Client: The target is an acyl carrier protein from Alphaproteobacteria, and the binder is a nanobody.

Target sequence: MEQMAEGIDPATLDRLLDLVAKEGMVEREKLKPDATFEELGIQSADMVVVLMAIEEEFGVYIPVDGDLADAETVGDFLKVLAARMKEDAA

Starting nanobody: EVQLVESGGGVVQPGGSLRLSCAASGFTFSRYPMYWYRQAAGIERELIASISKSDGTWYVDSVKGRFTISRDNSENTMYLQMNSLRAEDTGLYYCAKRRPGSIVDPSDPDERLYWGQGTLVTVSS

Backbone model:
């Protein structure tokens, strides 16, 4: 859990996971670092809506078929997002 | 007041083309991602294309290579160019914008978005 979001402060991570849960229409408690998007039932269209909401709320854009193409788990997703947030903050 | 007005729908033969427009007002168009959804009779609305505020695009597999989303921020207008139309593309086409403040109710996905009235596309011979 604690290694899922290195580079994102806990309050921002909490807001991010709430956004992912609501826009992806999944229960927040199921967003564990080893959970796969397939077992969560999150399809590409759902992920697009989540990523667009993240762009709107956090100003960070990640195309679903770019760096995220190889992301299978919530943990993978958060690592890609954290890297982009560091780059945009710099 | 956010307003989204779709136009350009009509009746077309299979293999034909149509270009849909979405005229937007009531918000700073260039600051927001925009979406096209479609709804066939008896089916829930389906996201078919999106364009980010950075002009990144995404398409559902069933339209990829046939449909092209674009935007003109100087005209506050989003477009959907539809080529090689098929009977299964028949439906109401809606443009959409995310509604802030609707994040807290995930039980109603329609309340997460502002919608236009829709424009009807009918593909039949």
């Amino acid at each position: 859990m604690e290694q899922m979001a290195e580079g994102i402060d806990p309050a921002t991570l909490d807001r991010l996971l709430d956004l992912v849960a609501k826009e992806g229409m999944v229960e927040r408690e199921k967003l564990k670092p080893d959970a796969t998007f397939e077992e969560l039932g999150i399809q590409s269209a759902d992920m697009v809506v989540v990523l667009m909401a993240i762009e709107e709320e956090f100003g960070v854009y990640i195309p679903v078929d770019g760096d995220l193409a190889d992301a299978e788990t919530v943990g993978d997703f958060l690592k890609v997002l954290a890297a982009r947030m560091k780059e945009d903050a710099a | 007041e956010v307003q989204l007005v779709e136009s350009g729908g009509g009746v077309v033969q299979p293999g034909g083309s149509l270009r849909l427009s979405c005229a937007a007002s009531g918000f700073t168009f260039s600051r927001y991602p925009m979406y096209w959804y479609r709804q066939a009779a008896g089916i829930e609305r389906e996201l078919i294309a999106s364009i980010s505020k950075s002009d990144g695009t995404w398409y559902v597999d069933s339209v990829k290579g046939r449909f092209t989303i674009s935007r003109d921020n100087s005209e506050n207008t989003m477009y959907l160019q539809m080529n090689s139309l098929r009977a299964e593309d028949t439906g109401l086409y809606y443009c959409a914008k995310r509604r802030p403040g609707s994040i807290v109710d995930p039980s109603d996905p329609d309340e997460r978005l502002y919608w236009g009235q829709g424009t009807l596309v009918t593909v039949s011979s």

What is the site like?

Consultant: It is mostly helical. The target's Val48, Val49 and Met52 form a hydrophobic patch, accompanied by acidic Glu23, Glu55, Glu56 and Glu57, while its loops supply Met25, Tyr61 and Val64. Numbering runs sequentially along each chain, without an antibody scheme. All structures and effects on binding here are computed by a prediction model, not measured.

Client: What does I51Y do in CDR2?

Consultant: This variant is expected to be a much weaker binder. Ile51 only grazes the target's Met52, and with tyrosine the complex cannot be placed reliably. The larger ring may disturb the nanobody's own packing. The start remains the baseline, meaning the best design so far.

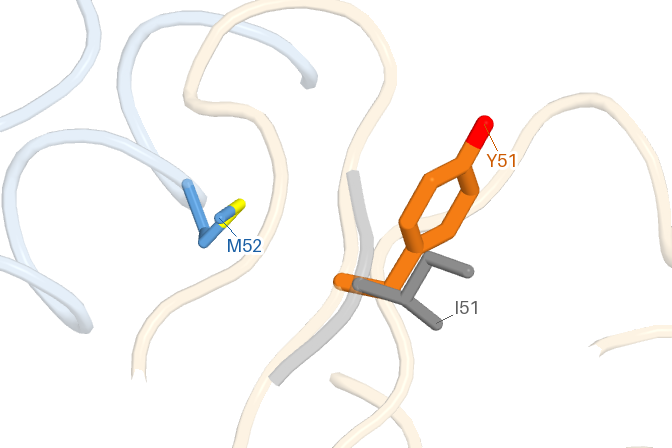
I51Y laid onto the earlier pose near target Met52, with the old side chain gray, the new one orange and the target blue. Each close-up shows one of several predicted models, with close polar atoms joined by dashes; the discussion ignores those that don't recur across predictions.

Client: And P33N/V104Y, in CDR1 and CDR3?

Consultant: The modelled interface improves greatly, making this the baseline. Pro33 rests against the target's Met52; Asn33 keeps that contact and hydrogen-bonds to the Met52 backbone, Glu55 and Glu56. Val104 hardly reaches the target's Lys22, whereas Tyr104 lies against Lys22, Met25 and Val26. Either mutation could account for the gain.

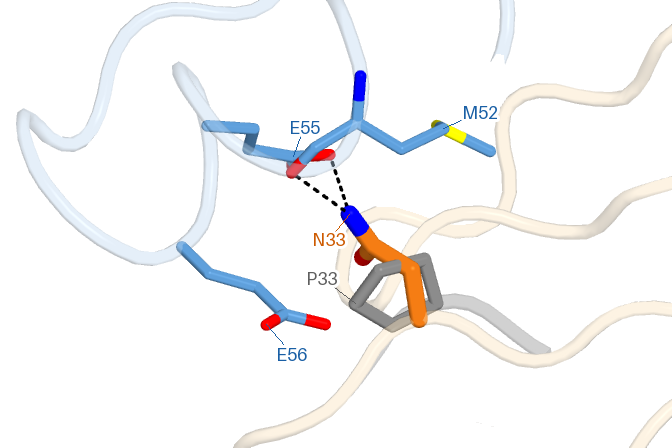
P33N beside target Met52, Glu55 and Glu56.

Client: What about R99K in CDR3?

Consultant: It is about level by the score, so Arg99 stays. Both residues hydrogen-bond to the target's Lys22 through their backbone, which probably explains why the swap matters little.

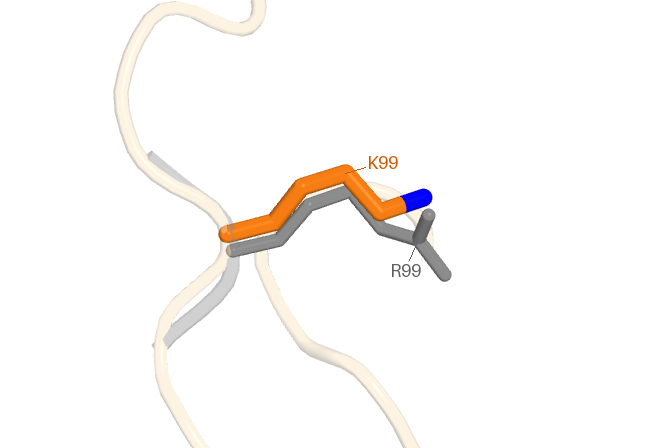
R99K, with no target residue close enough to draw.

Client: How does S50D fare in CDR2?

Consultant: The modelled interface deteriorates sharply. Ser50 sits at the edge of contact with the target's Val48 and Met52, while aspartate presses against Met52. Burying a charge beside that hydrophobic patch is probably costly, so serine stays.

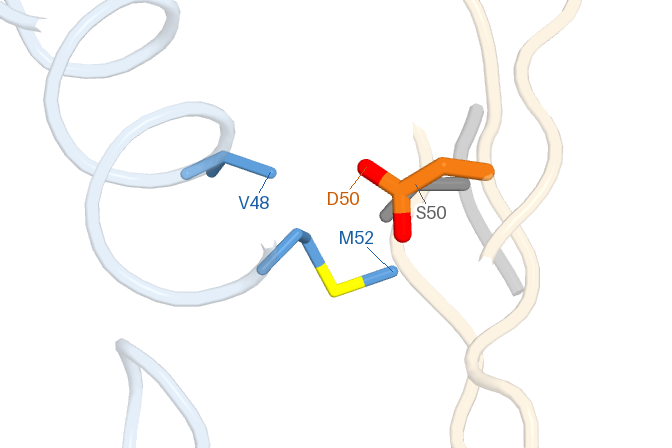
S50D beside target Val48 and Met52.

Client: And S54A, in the same loop?

Consultant: That is inferior by the score. Alanine lacks the hydroxyl with which Ser54 hydrogen-bonds to the target's Glu55, and the binder's Ser52 loses its bond to Glu55 too. This small polar network appears useful, and Ser54 is retained.

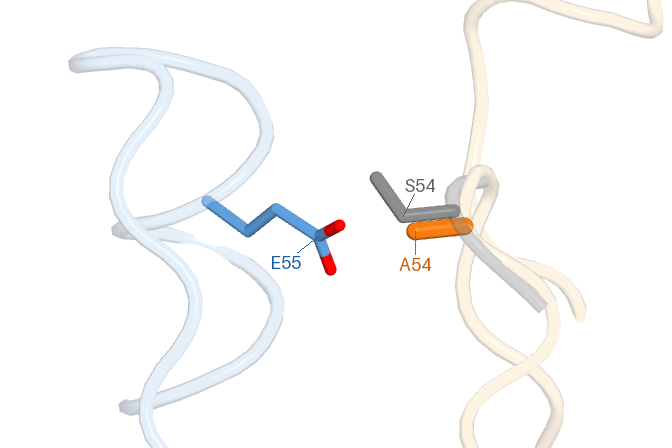
S54A beside target Glu55.

Client: What happens with S52E?

Consultant: It is expected to be a weaker binder and is dropped. Ser52 touches the target's Met52 and Tyr61 and bonds to Glu55. Glutamate bonds to Tyr61 instead, and the binder's Ser54 also loses its bond to Glu55. A new salt bridge from the binder's Lys53 to Glu55 apparently fails to compensate.

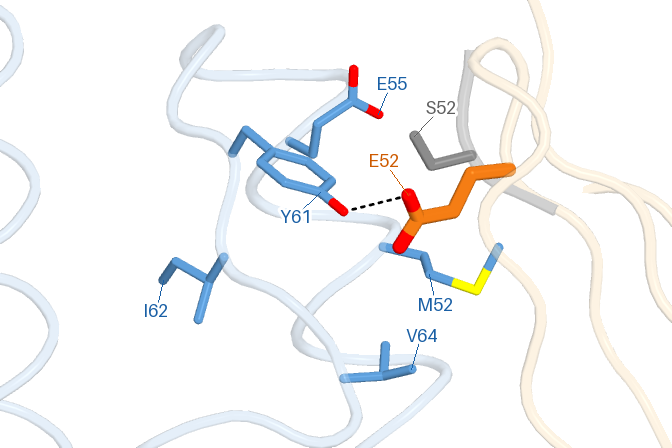
S52E among target Met52, Glu55, Tyr61, Ile62 and Val64.

Client: What does N33S give?

Consultant: It is superior by the score and becomes the baseline. Serine gives up asparagine's side-chain hydrogen bonds but keeps the contact with target Met52 and the backbone bond to Glu56. The backbones of binder Lys53 and Ser54 now bond to target Glu55, suggesting that the smaller residue lets CDR2 settle better.

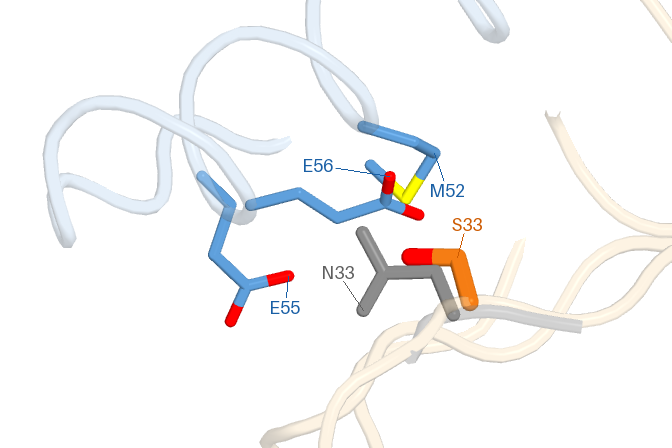
N33S beside target Met52, Glu55 and Glu56.

Client: And S33P/R112P?

Consultant: The pair is far inferior by the score, yields no dependable pose and is discarded. In the baseline, Ser33 bonds to target Glu56, while CDR3's Arg112 bonds to the target's Glu23 backbone, touches Met25 and forms a salt bridge with Asp46. Proline cannot donate hydrogen bonds and restricts the backbone, which could hurt at either position.

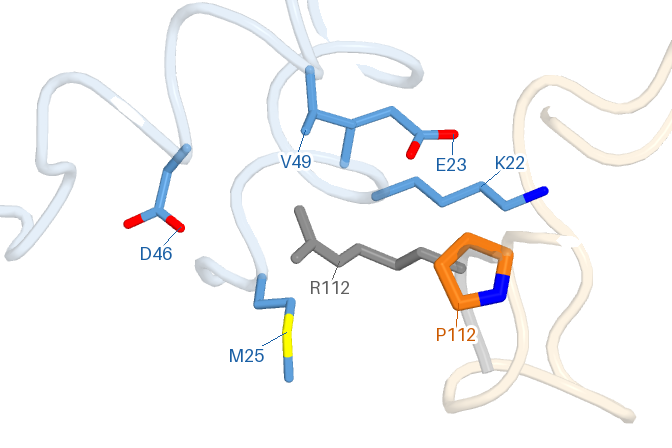
R112P among target Lys22, Glu23, Met25, Asp46 and Val49.

Client: How about G56L/R112H?

Consultant: The modelled interface deteriorates, so the baseline holds. In CDR2, Leu56 leans on the target's Tyr61, which glycine scarcely reaches, but binder Ser52 loses that contact and the CDR2 backbone bonds to target Glu55 disappear. His112 still bonds to target Glu23 but lacks the Asp46 salt bridge. The two effects cannot be separated.

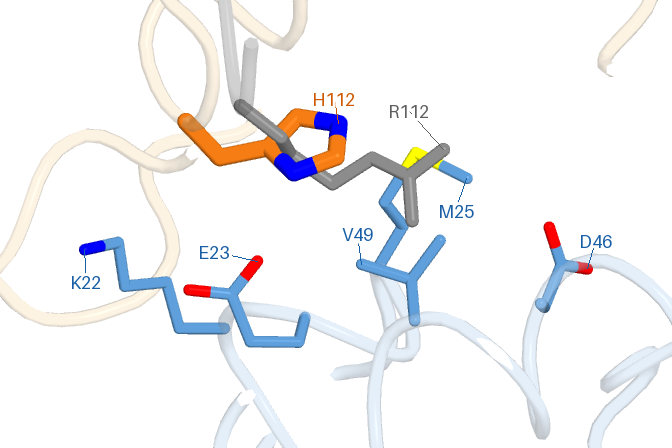
R112H among target Lys22, Glu23, Met25, Asp46 and Val49.

Client: What does W58K do in CDR2?

Consultant: A much weaker binder is expected, and it is set aside. Trp58 covers the target's Val48 and Val64, which lysine merely brushes, and hydrogen bonds to target Glu55 and Lys22 are lost elsewhere. A flexible, charged side chain is probably a poor cover for those valines.

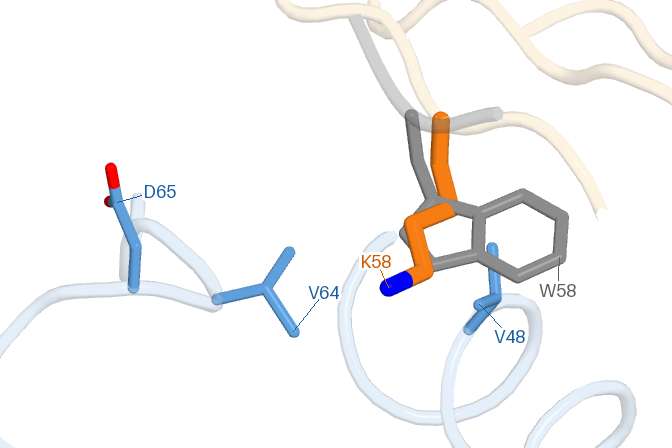
W58K beside target Val48, Val64 and Asp65.

Client: And W58V?

Consultant: The modelled interface is essentially as good as before. Valine maintains the packing against target Val48 and Val64, which suggests that hydrophobic character matters more here than a large ring. The baseline keeps Trp58.

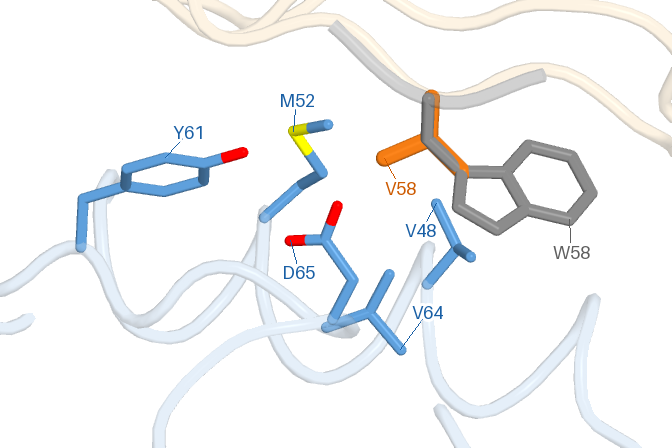
W58V among target Val48, Met52, Tyr61, Val64 and Asp65.

Client: What comes of S33K?

Consultant: It is far inferior by the score, so Ser33 remains. Serine fits against the target's Met52 and Glu56, whereas lysine gives no trustworthy pose. Despite the acidic neighbours, there may be too little room for a long side chain.

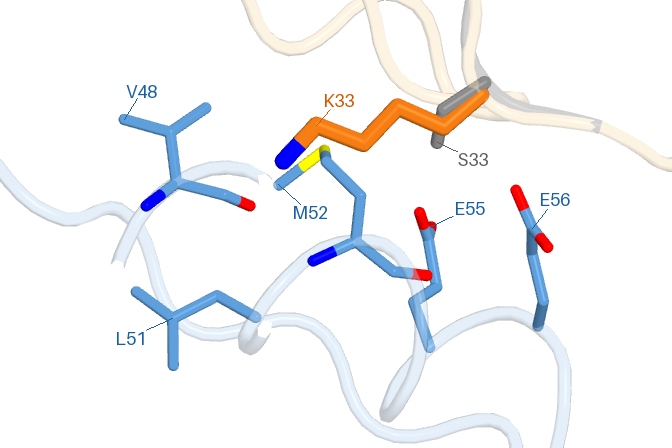
S33K laid onto the earlier pose near target Val48, Leu51, Met52, Glu55 and Glu56.

Client: How does Y104L/R112Y compare?

Consultant: This variant is expected to be a weaker binder and is not kept. Tyr104 spans the target's Lys22, Met25, Val26 and Glu27, while leucine finds no lasting contact. Tyr112 touches target Lys22 and Met25 but lacks arginine's polar links to Glu23 and Asp46. Either loss could be responsible.

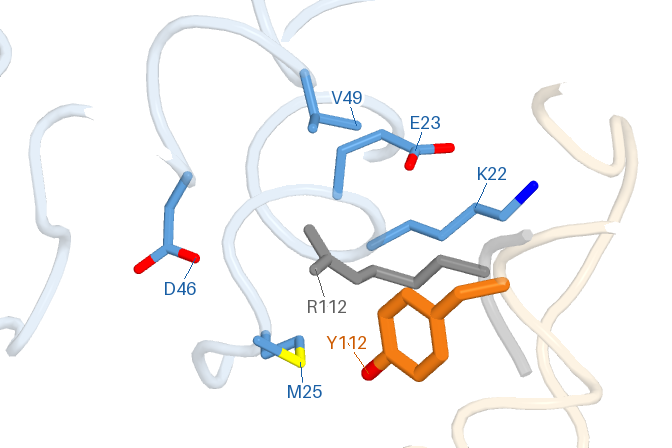
R112Y among target Lys22, Glu23, Met25, Asp46 and Val49.

Client: What about Y32N in CDR1?

Consultant: By the score, little changes. Tyr32 lies against the target's Glu56 and asparagine nearly loses touch with it, so that contact seems to contribute little. Tyr32 stays.

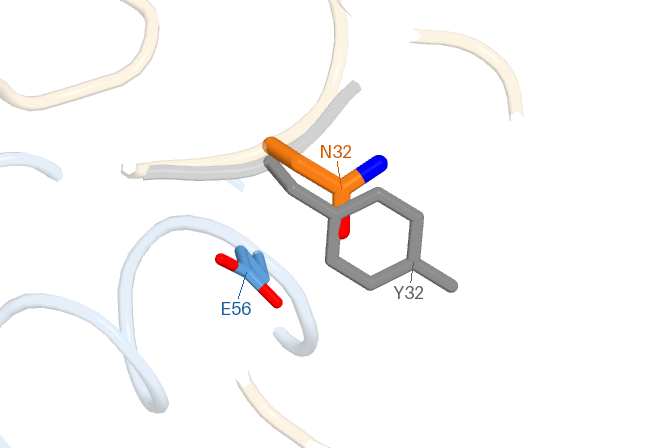
Y32N beside target Glu56.

Client: And L113F in CDR3?

Consultant: The modelled interface improves, and this becomes the baseline. Leu113 has no consistent target contact, but phenylalanine reaches Val49, plausibly covering more of the hydrophobic patch. Meanwhile, the binder's Gly101 backbone replaces Ser102 as a hydrogen-bond partner of target Lys22.

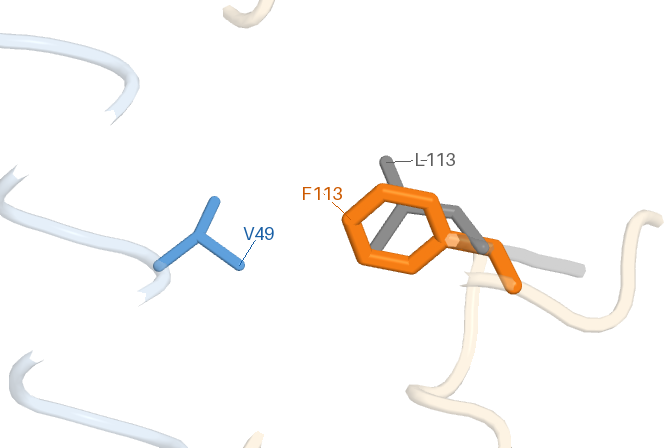
L113F beside target Val49.

Client: What does D105N do in that loop?

Consultant: Predicted binding is about the same, so Asp105 stays. It only skims the target's Met25, and asparagine makes no stable contact. Binder Tyr104 gains a bond to the target's Glu27 backbone while Gly101 loses its bond to target Lys22, perhaps an even trade.

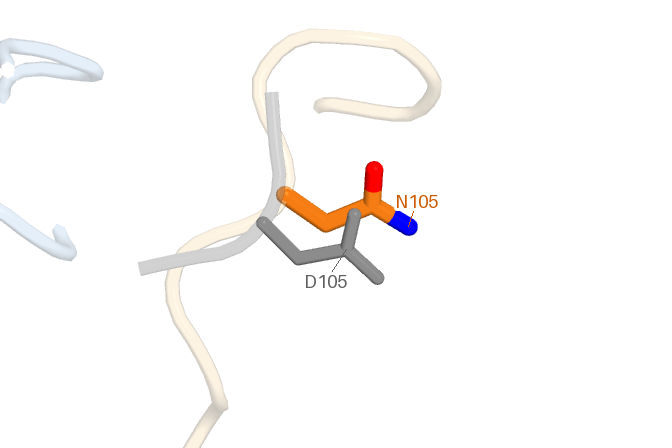
D105N, with no target residue close enough to draw.

Client: Which design is best overall?

Consultant: The one carrying P33S/V104Y/L113F. It is expected to be a much stronger binder than the start, and its interface is predicted with confidence.

Final sequence: EVQLVESGGGVVQPGGSLRLSCAASGFTFSRYSMYWYRQAAGIERELIASISKSDGTWYVDSVKGRFTISRDNSENTMYLQMNSLRAEDTGLYYCAKRRPGSIYDPSDPDERFYWGQGTLVTVSS

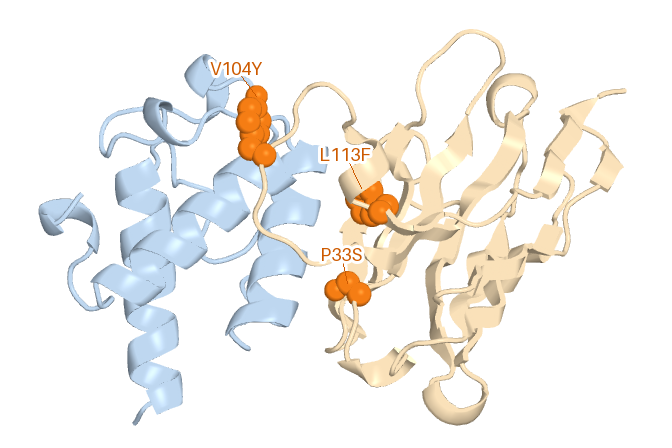
The final complex, with the target pale blue, the binder pale orange and the side chains changed by P33S/V104Y/L113F as orange spheres.

Client: So what does this target want from a binder?

Consultant: The predictions favor hydrophobic cover for the target's Val48, Val49, Met52 and Val64. On the binder, that means tryptophan or valine at 58 and phenylalanine at 113, alongside Tyr35 and Leu47, which no variant tests. Around target Glu55 and Glu56, they favor small polar residues: serines at binder positions 33, 52 and 54, which seem to leave room for backbone hydrogen bonds.

In CDR3, they favor Tyr104 against target Lys22 and Met25, and Arg112 against Glu23, although the evidence for both comes from paired mutations. The binder's Arg98, also untested, forms salt bridges with target Glu23, Glu56 and Glu57.

The changes to avoid, by these predictions, are aspartate at binder position 50, glutamate at 52, lysine at 33 or 58, tyrosine at 51, loss of the hydroxyl at 54, and prolines at 33 and 112 together. Even on this acidic target, added positive charge appears to be no substitute for a side chain that fits.